Target, glutathione S-transferase 3 from Cyanobacteriota: MKLYYIPTTRAVRPRWILEELGISYELVYVTMAMTQEPGYEKLHPHRKVPVLVDGDIIMFESAAICAYLADKFPEKQLAPSPTSAARSYYYQWLFYASLTLEAPVEQFMFNVLPNLPEKLLPQKEKTKVPAEEALIWFNKVAQPLNELLKTQTYLVDNRFSAADVVTGGVLVWALRLGMLSENSPVKDYVQQLMERPALKKADEDFYARKLT

Starting binder, a 94-residue minibinder: MSIEELPSSEELKERAKELKRQGKDKEAFVLFLVAVGQEALGNPFADIPTDPEVIAQMDNAIPMTFHHLVMFAGSLKEAQKIFEKAFKLYEEVE

The predicted pose of the binder on its target:
Amino acid sequence: MKLYYIPTTRAVRPRWILEELGISYELVYVTMAMTQEPGYEKLHPHRKVPVLVDGDIIMFESAAICAYLADKFPEKQLAPSPTSAARSYYYQWLFYASLTLEAPVEQFMFNVLPNLPEKLLPQKEKTKVPAEEALIWFNKVAQPLNELLKTQTYLVDNRFSAADVVTGGVLVWALRLGMLSENSPVKDYVQQLMERPALKKADEDFYARKLT
Amino acid sequence: MSIEELPSSEELKERAKELKRQGKDKEAFVLFLVAVGQEALGNPFADIPTDPEVIAQMDNAIPMTFHHLVMFAGSLKEAQKIFEKAFKLYEEVE
């Protein structure tokens, strides 16, 4: 099993679930230059990471990889049983993270760039959502999570699952961007997830940034 | 695994000055961002392209490099300080 990986990217999320599973895998460090080499398109049609190779399976989408891995090892209990009522909320939060929660985080990230002369700006149309509006949008879509996390440690049946990995991955980005309110349940939630040894290992390149 | 070495901050700054003098402003500013980021964070930015030809083809190279700085710095404020310092170096080139 191989994971094609770039530090601090969405590839941290499937690495995180691999570490939570405690299984053997090969980590392939990828540079942006390597993604441009001939043949990389056979791994990813848009020359991105993550890519999981598991025997004959070559798959992308960080959330899909996390869900695939959780179901491949059902004894590790990183997803509710397919026949349980909890499975419905697991799907809800898993897809909520990638389809609803992450969108304003990306818009904020693209729109907090400090002002630059026009010759340094992208030639394509700039994103349409100002950073301040993206933050308001984020706070709206984070509200259901803030309500839930007042009384729960984890999103589904109060048990850690791949839904927390995908949601936590988005919220780590939001935290580093300064989008999370002080003393919000969502901030407390992501900070406790960041205490997990598996996430520290998966994101070890971030922690090595001080090179001491 | 070994991450291939980046040029030193000093080498990157020298290349960036040359690029700006050639009118390759985007390429120059990306190299200043990487150089200042290496000095401030002590981390290799091996996943950011430093080849001017690759940078030239990337319309979003500057915002993408800034996003990477935010994620490695772990703070928007620290990444903004790096960005402002790199922009001053860029502006100072004649």
């Amino acid at each position: 099993m191989k994971l094609y990986y770039i530090p601090t990217t969405r590839a941290v999320r499937p690495r995180w679930i691999l570490e939570e599973l405690g299984i053997s895998y090969e980590l392939v460090y990828v540079t942006m230059a390597m993604t441009q080499e001939p043949g990389y398109e056979k791994l990813h049609p848009h020359r991105k990471v993550p890519v999981l190779v598991d025997g004959d399976i070559i798959m992308f989408e960080s959330a899909a990889i996390c869900a695939y891995l959780a179901d491949k090892f059902p004894e590790k209990q990183l997803a509710p049983s397919p026949t349980s009522a909890a499975r419905s909320y697991y799907y809800q939060w898993l897809f909520y993270a990638s389809l609803t929660l992450e969108a304003p985080v990306e818009q904020f990230m693209f729109n907090v760039l400090p002002n630059l002369p026009e010759k340094l700006l992208p030639q394509k149309e700039k994103t349409k959502v100002p950073a301040e509006e993206a933050l308001i949008w984020f706070n709206k879509v984070a509200q259901p999570l803030n309500e839930l996390l007042k009384t729960q440690t984890y999103l589904v049946d109060n048990r850690f699952s791949a839904a927390d990995v995908v949601t936590g991955g988005v919220l780590v980005w939001a935290l580093r961007l300064g989008m999370l309110s002080e003393n919000s349940p969502v901030k407390d939630y992501v900070q406790q997830l960041m205490e997990r040894p598996a996430l520290k290992k998966a994101d070890e390149d971030f922690y090595a940034r001080k090179l001491t | 695994m070994s991450i291939e070495e980046l040029p030193s901050s000093e080498e990157l700054k020298e290349r960036a000055k040359e690029l700006k003098r050639q009118g390759k402003d985007k390429e120059a500013f990306v190299l200043f961002l990487v150089a200042v980021g290496q000095e401030a964070l002590g981390n290799p930015f091996a996943d950011i392209p430093t080849d001017p030809e690759v940078i030239a083809q990337m319309d979003n190279a500057i915002p993408m490099t800034f996003h990477h700085l935010v994620m490695f710095a772990g703070s928007l404020k620290e990444a903004q300080k790096i960005f402002e310092k790199a922009f001053k170096l860029y502006e100072e080139v004649e």

The site combines a largely nonpolar stretch of the target, from M109 to P122, with the helix bearing W173, R176 and L177, the N-terminal residues I6, T8 and M32, and the C-terminal region around D205 and R209. The binder meets it mainly with its fifth and sixth helices. All structures and changes in binding described here come from computation, not experiment. Each round makes one swap in the binder and compares it with the baseline, the leading design at that point.

Q: Round 1 swaps T to E at position 50, in a loop. What happens?

A: The swap is predicted to be tolerated, and the baseline stays. Neither side chain keeps in touch with the target, so the new charge has no evident partner. Binder M1 loses contact with target Y29 at no apparent cost.

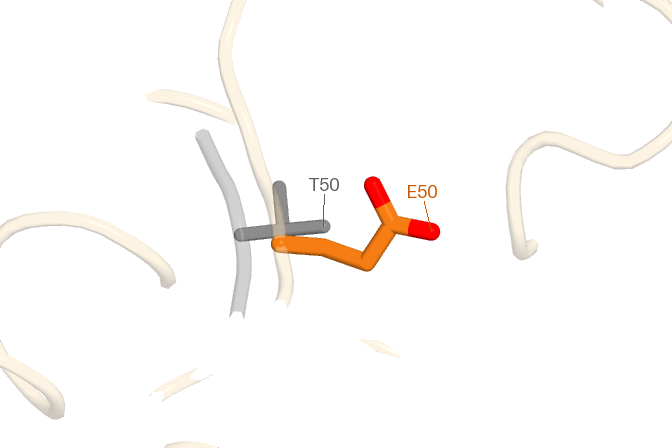
T to E at position 50, with the old side chain gray and the new one orange; target residues, blue in these close-ups, are too distant to appear. Throughout, dashed lines are the polar contacts of just the one model drawn; the discussion ignores those that don't recur across predictions.

Q: How does I to T at position 48, in helix 3, fare in round 2?

A: It comes out level in the prediction and is not kept. Neither isoleucine nor the smaller, polar threonine makes a lasting contact with the target in this design.

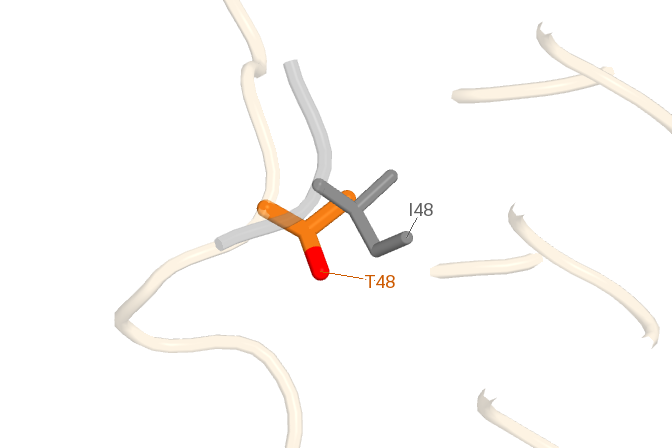
I to T at position 48, with no target residue near enough to show.

Q: Round 3 tries F to Y at position 29, in helix 2. Does the hydroxyl matter?

A: Predicted binding hardly moves, so F29 stays. Both rings rest against target L116 and L120, and the hydroxyl finds no new partner.

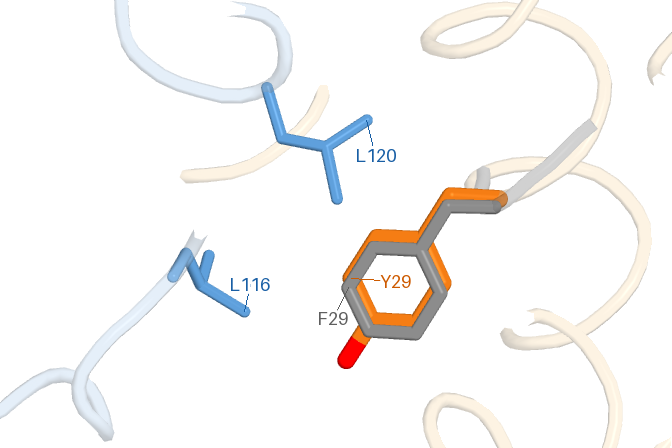
F to Y at position 29, beside target L116 and L120.

Q: What follows from P to F at position 49, in a loop, in round 4?

A: This is a predicted gain, and it becomes the baseline. Both residues touch target M32, but an aromatic ring offers more surface to a flexible methionine, and removing proline may let the loop resettle.

The neighbors shift too. Binder V54 reaches M32, I48 meets target I6, and E39 makes a backbone hydrogen bond with target K210, while D47 gives up its backbone bond to M32. The benefit may come from this wider rearrangement as well as the ring.

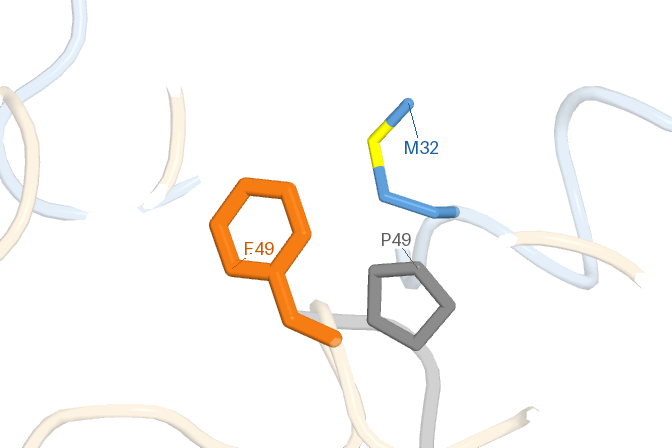
P to F at position 49, beside target M32.

Q: Round 5 reverses a charge with K to E at position 77, in helix 6. What is the effect?

A: The prediction is essentially unchanged, and K77 remains. Neither residue engages the target, which probably explains why the sign of the charge matters so little.

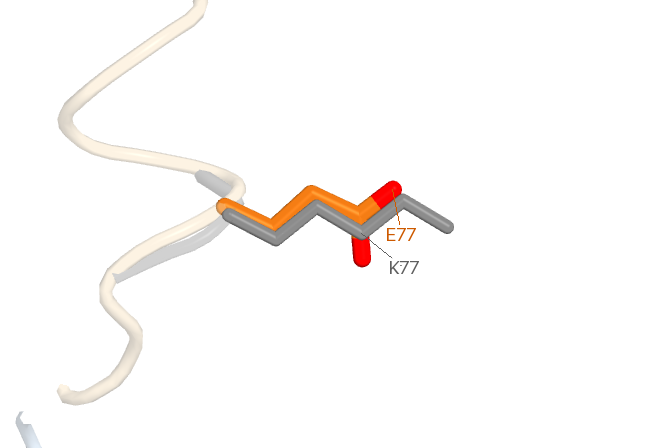
K to E at position 77, with no target residue in range.

Q: How does round 6 go, with H to Y at position 67, in helix 5?

A: It scores on a par with the baseline and is set aside. Histidine touches target M109 and W173, whereas tyrosine keeps M109 and trades W173 for F110. Elsewhere, binder A73 gains a backbone hydrogen bond with target R209 while P63 leaves target F110, among other exchanges that seem to cancel.

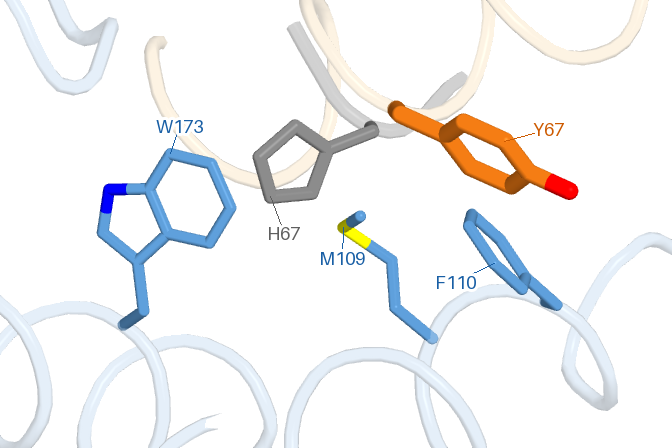
H to Y at position 67, among target M109, F110 and W173.

Q: Round 7 swaps S to D at position 75, in a loop. What does the acid do?

A: The swap is neutral in the prediction, so the baseline holds. Aspartate could in principle pair with target R176, but like serine it only grazes that residue and forms no salt bridge. Binder V70 also loses touch with R176.

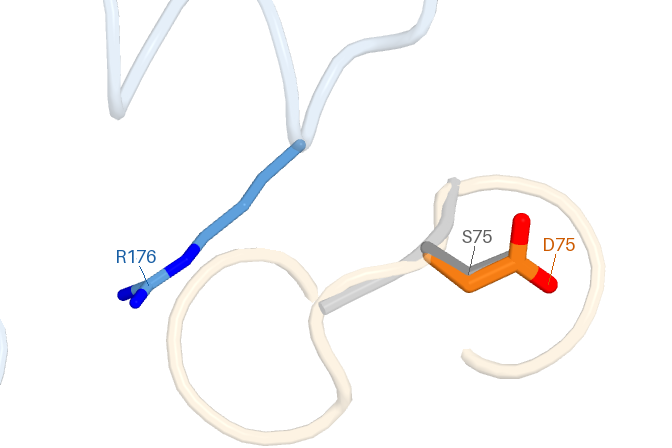
S to D at position 75, near target R176.

Q: What about I to L at position 62, in helix 5, in round 8?

A: The two designs are predicted to bind about equally, and I62 stays. Either isomer gives target L120 a nonpolar partner, so the branching pattern seems unimportant.

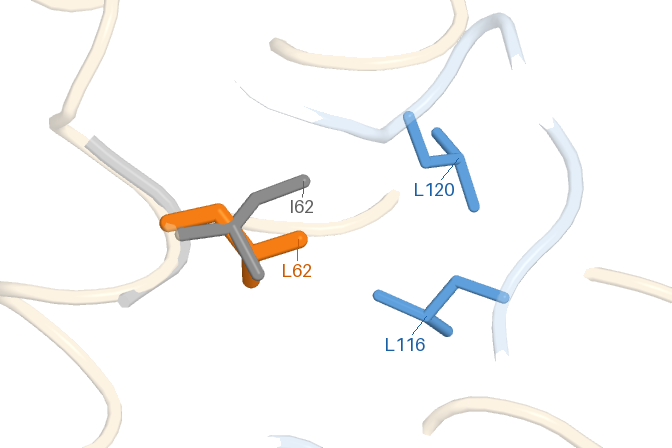
I to L at position 62, with target L116 and L120.

Q: Round 9 makes the swap P to F at position 63, in helix 5. How does it compare?

A: It comes out neither ahead nor behind in the prediction and is not adopted. Phenylalanine meets the same target residues as proline: F110, L113 and P122. Binder F66 gains target P114, but D59, V70 and L76 each lose a partner, so the larger ring may simply redistribute the packing.

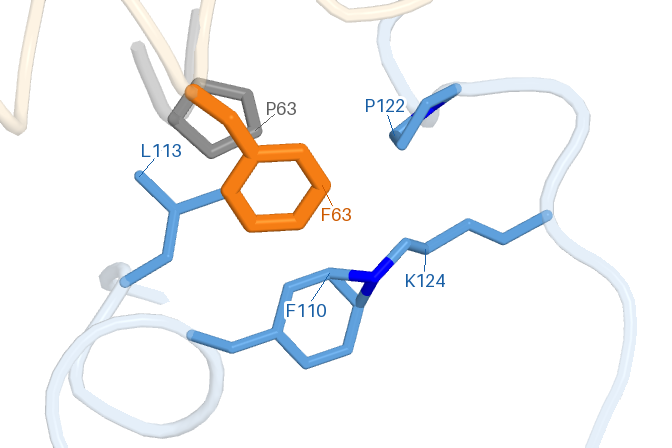
P to F at position 63, with target F110, L113, P122 and K124.

Q: In round 10, what comes of M to F at position 71, in helix 5?

A: A large predicted loss follows, and M71 is retained. Methionine fits against target T8, W173 and R176, with a backbone hydrogen bond to R176. Phenylalanine keeps W173 and R176 and adds L177, but loses T8 and the hydrogen bond.

Binder H67 also leaves W173, V70 leaves R176, and E39 loses its bond to target K210. A rigid ring probably cannot follow the space that a bendable methionine fills, and so displaces its neighbors.

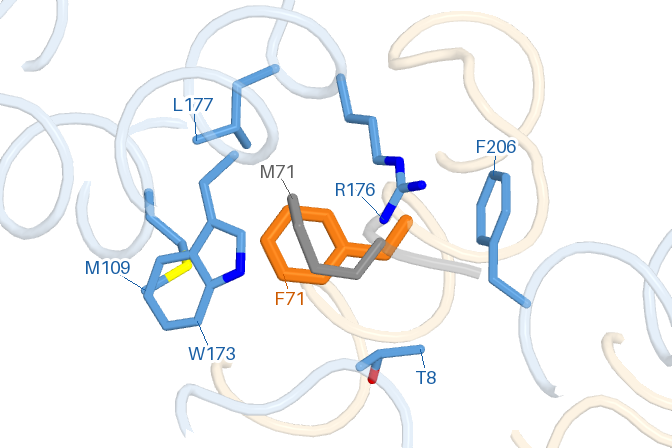
M to F at position 71, among target T8, M109, W173, R176, L177 and F206.

Q: Round 11 tests L to E at position 41, in helix 2. What is the result?

A: The swap is predicted to be damaging and is dropped. L41 shares a backbone-to-backbone hydrogen bond with target K210, whereas glutamate only brushes R209 and K210. The E39 bond to K210 goes too. An acid might seem suited to these basic residues, but it appears to disturb the backbone alignment without earning a salt bridge.

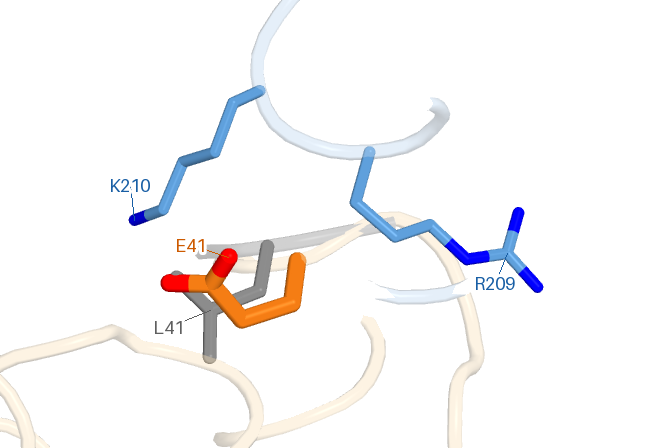
L to E at position 41, near target R209 and K210.

Q: Where does L to M at position 76, in helix 6, land in round 12?

A: It scores about even with the baseline, which keeps L76. Methionine loses target F108 but preserves V112, L177 and the backbone hydrogen bond with R176. Either nonpolar side chain seems adequate.

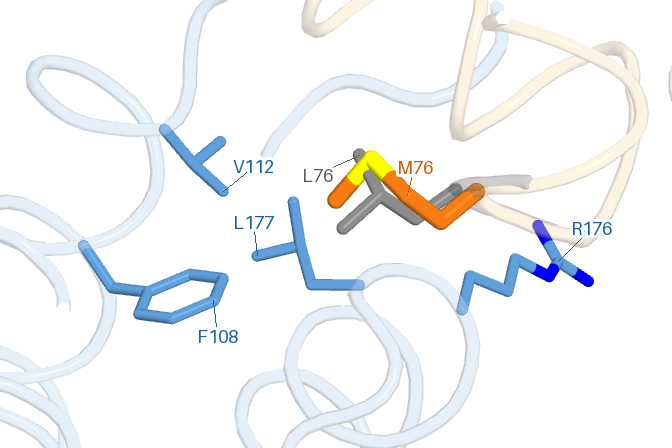
L to M at position 76, with target F108, V112, R176 and L177.

Q: Round 13 swaps F to M at position 29. How much does the ring matter?

A: Very little in the prediction, and the baseline is unchanged. Methionine holds on to target L120 and lets go of L116. Together with round 3, this suggests that a sizable hydrophobic side chain is enough.

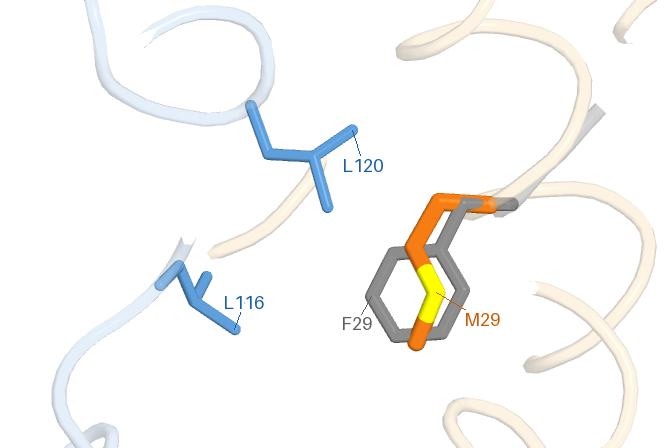
F to M at position 29, beside target L116 and L120.

Q: What does L to D at position 41 do in round 14?

A: It comes out behind in the prediction, so L41 stays. Aspartate makes only glancing contact with target R209, and the bonds from positions 39 and 41 to K210 are again lost. With both acids faring poorly, negative charge or the loss of leucine's nonpolar bulk is a likelier cause than side-chain length.

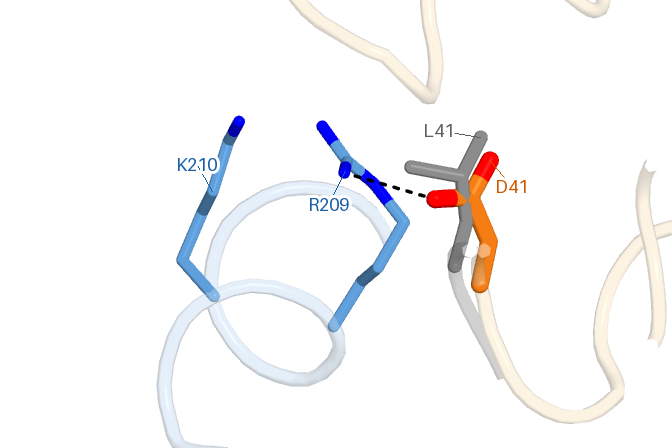
L to D at position 41, near target R209 and K210.

Q: Round 15 tries Y to H at position 90, in helix 6. How does it fare?

A: It is predicted to be tolerated, but is not carried forward. Tyrosine lies against target L120, which the smaller histidine scarcely reaches. Other binder residues also cover L120, which may make this contact dispensable.

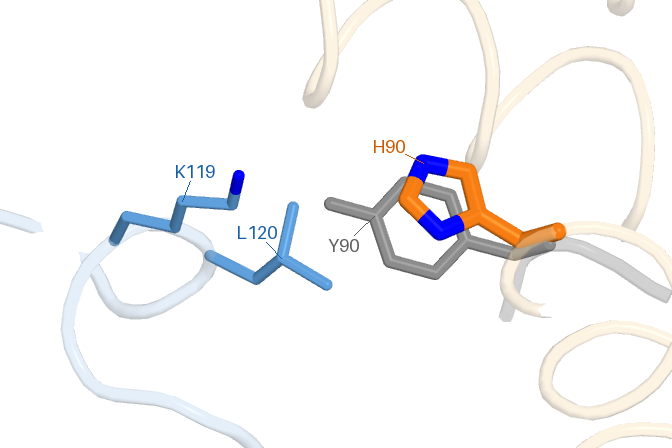
Y to H at position 90, with target K119 and L120.

Q: What happens in round 16, with P to R at position 44, in helix 3?

A: The design scores above the baseline and replaces it. Proline has no lasting contact with the target, while the long arginine lies against target Y29 and D205 and forms a salt bridge with D205. That charge pairing plausibly drives the predicted gain.

Binder I48 also gains a backbone hydrogen bond with target M32, which may help, although H68 loses its hydrogen bond to target T8.

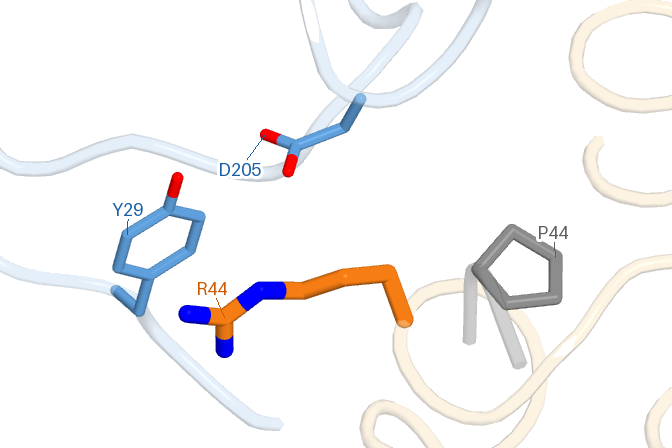
P to R at position 44, with target Y29 and D205.

Q: Round 17 swaps H to R at position 67. What is the outcome?

A: There is no clear predicted change, and H67 remains. Histidine now touches target M109, and arginine adds F110. As with tyrosine, reaching F110 brings no evident benefit.

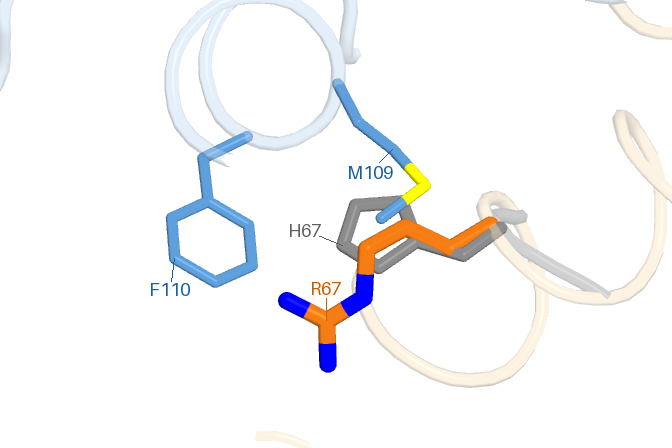
H to R at position 67, beside target M109 and F110.

The best design overall carries P to F at position 49 and P to R at position 44. It comes out ahead of the start in the prediction, and its interface is modelled with confidence.

Final binder: MSIEELPSSEELKERAKELKRQGKDKEAFVLFLVAVGQEALGNRFADIFTDPEVIAQMDNAIPMTFHHLVMFAGSLKEAQKIFEKAFKLYEEVE

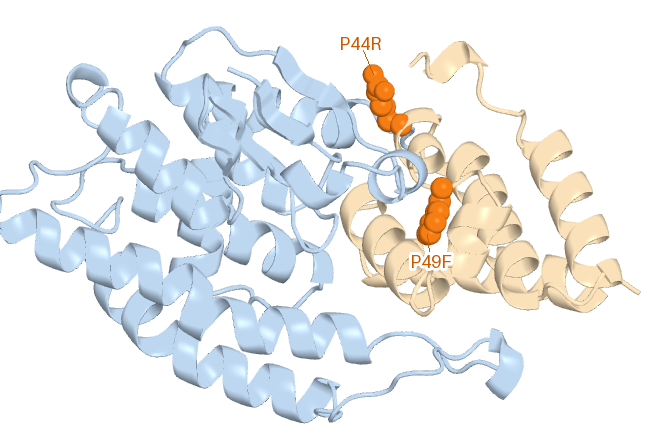
The final complex, with the target pale blue, the binder pale orange and the changed side chains as orange spheres.

For this target, the predictions favor a broad hydrophobic face with polar anchors at its edges. Binder F29, I62, P63, F66, F83, F87 and Y90 cover the target's nonpolar stretch from V112 to P122, and the conservative or bulky swaps tried there make little difference. M71, F72 and L76 add packing and backbone hydrogen bonds around target T8, W173, R176 and R209, with flexible methionine strongly preferred to phenylalanine at position 71. Binder D25 pairs with target K119, and D59 bonds to the backbone of target Q123 and K124.

The predicted gains come from an aromatic residue at position 49, against target M32, and an arginine at position 44, paired with target D205. Avoid phenylalanine at position 71 and acids at position 41, though the bond from L41 to target K210 is not among the final design's contacts. Expect little from charges placed where they find no partner, as at positions 50, 75 and 77.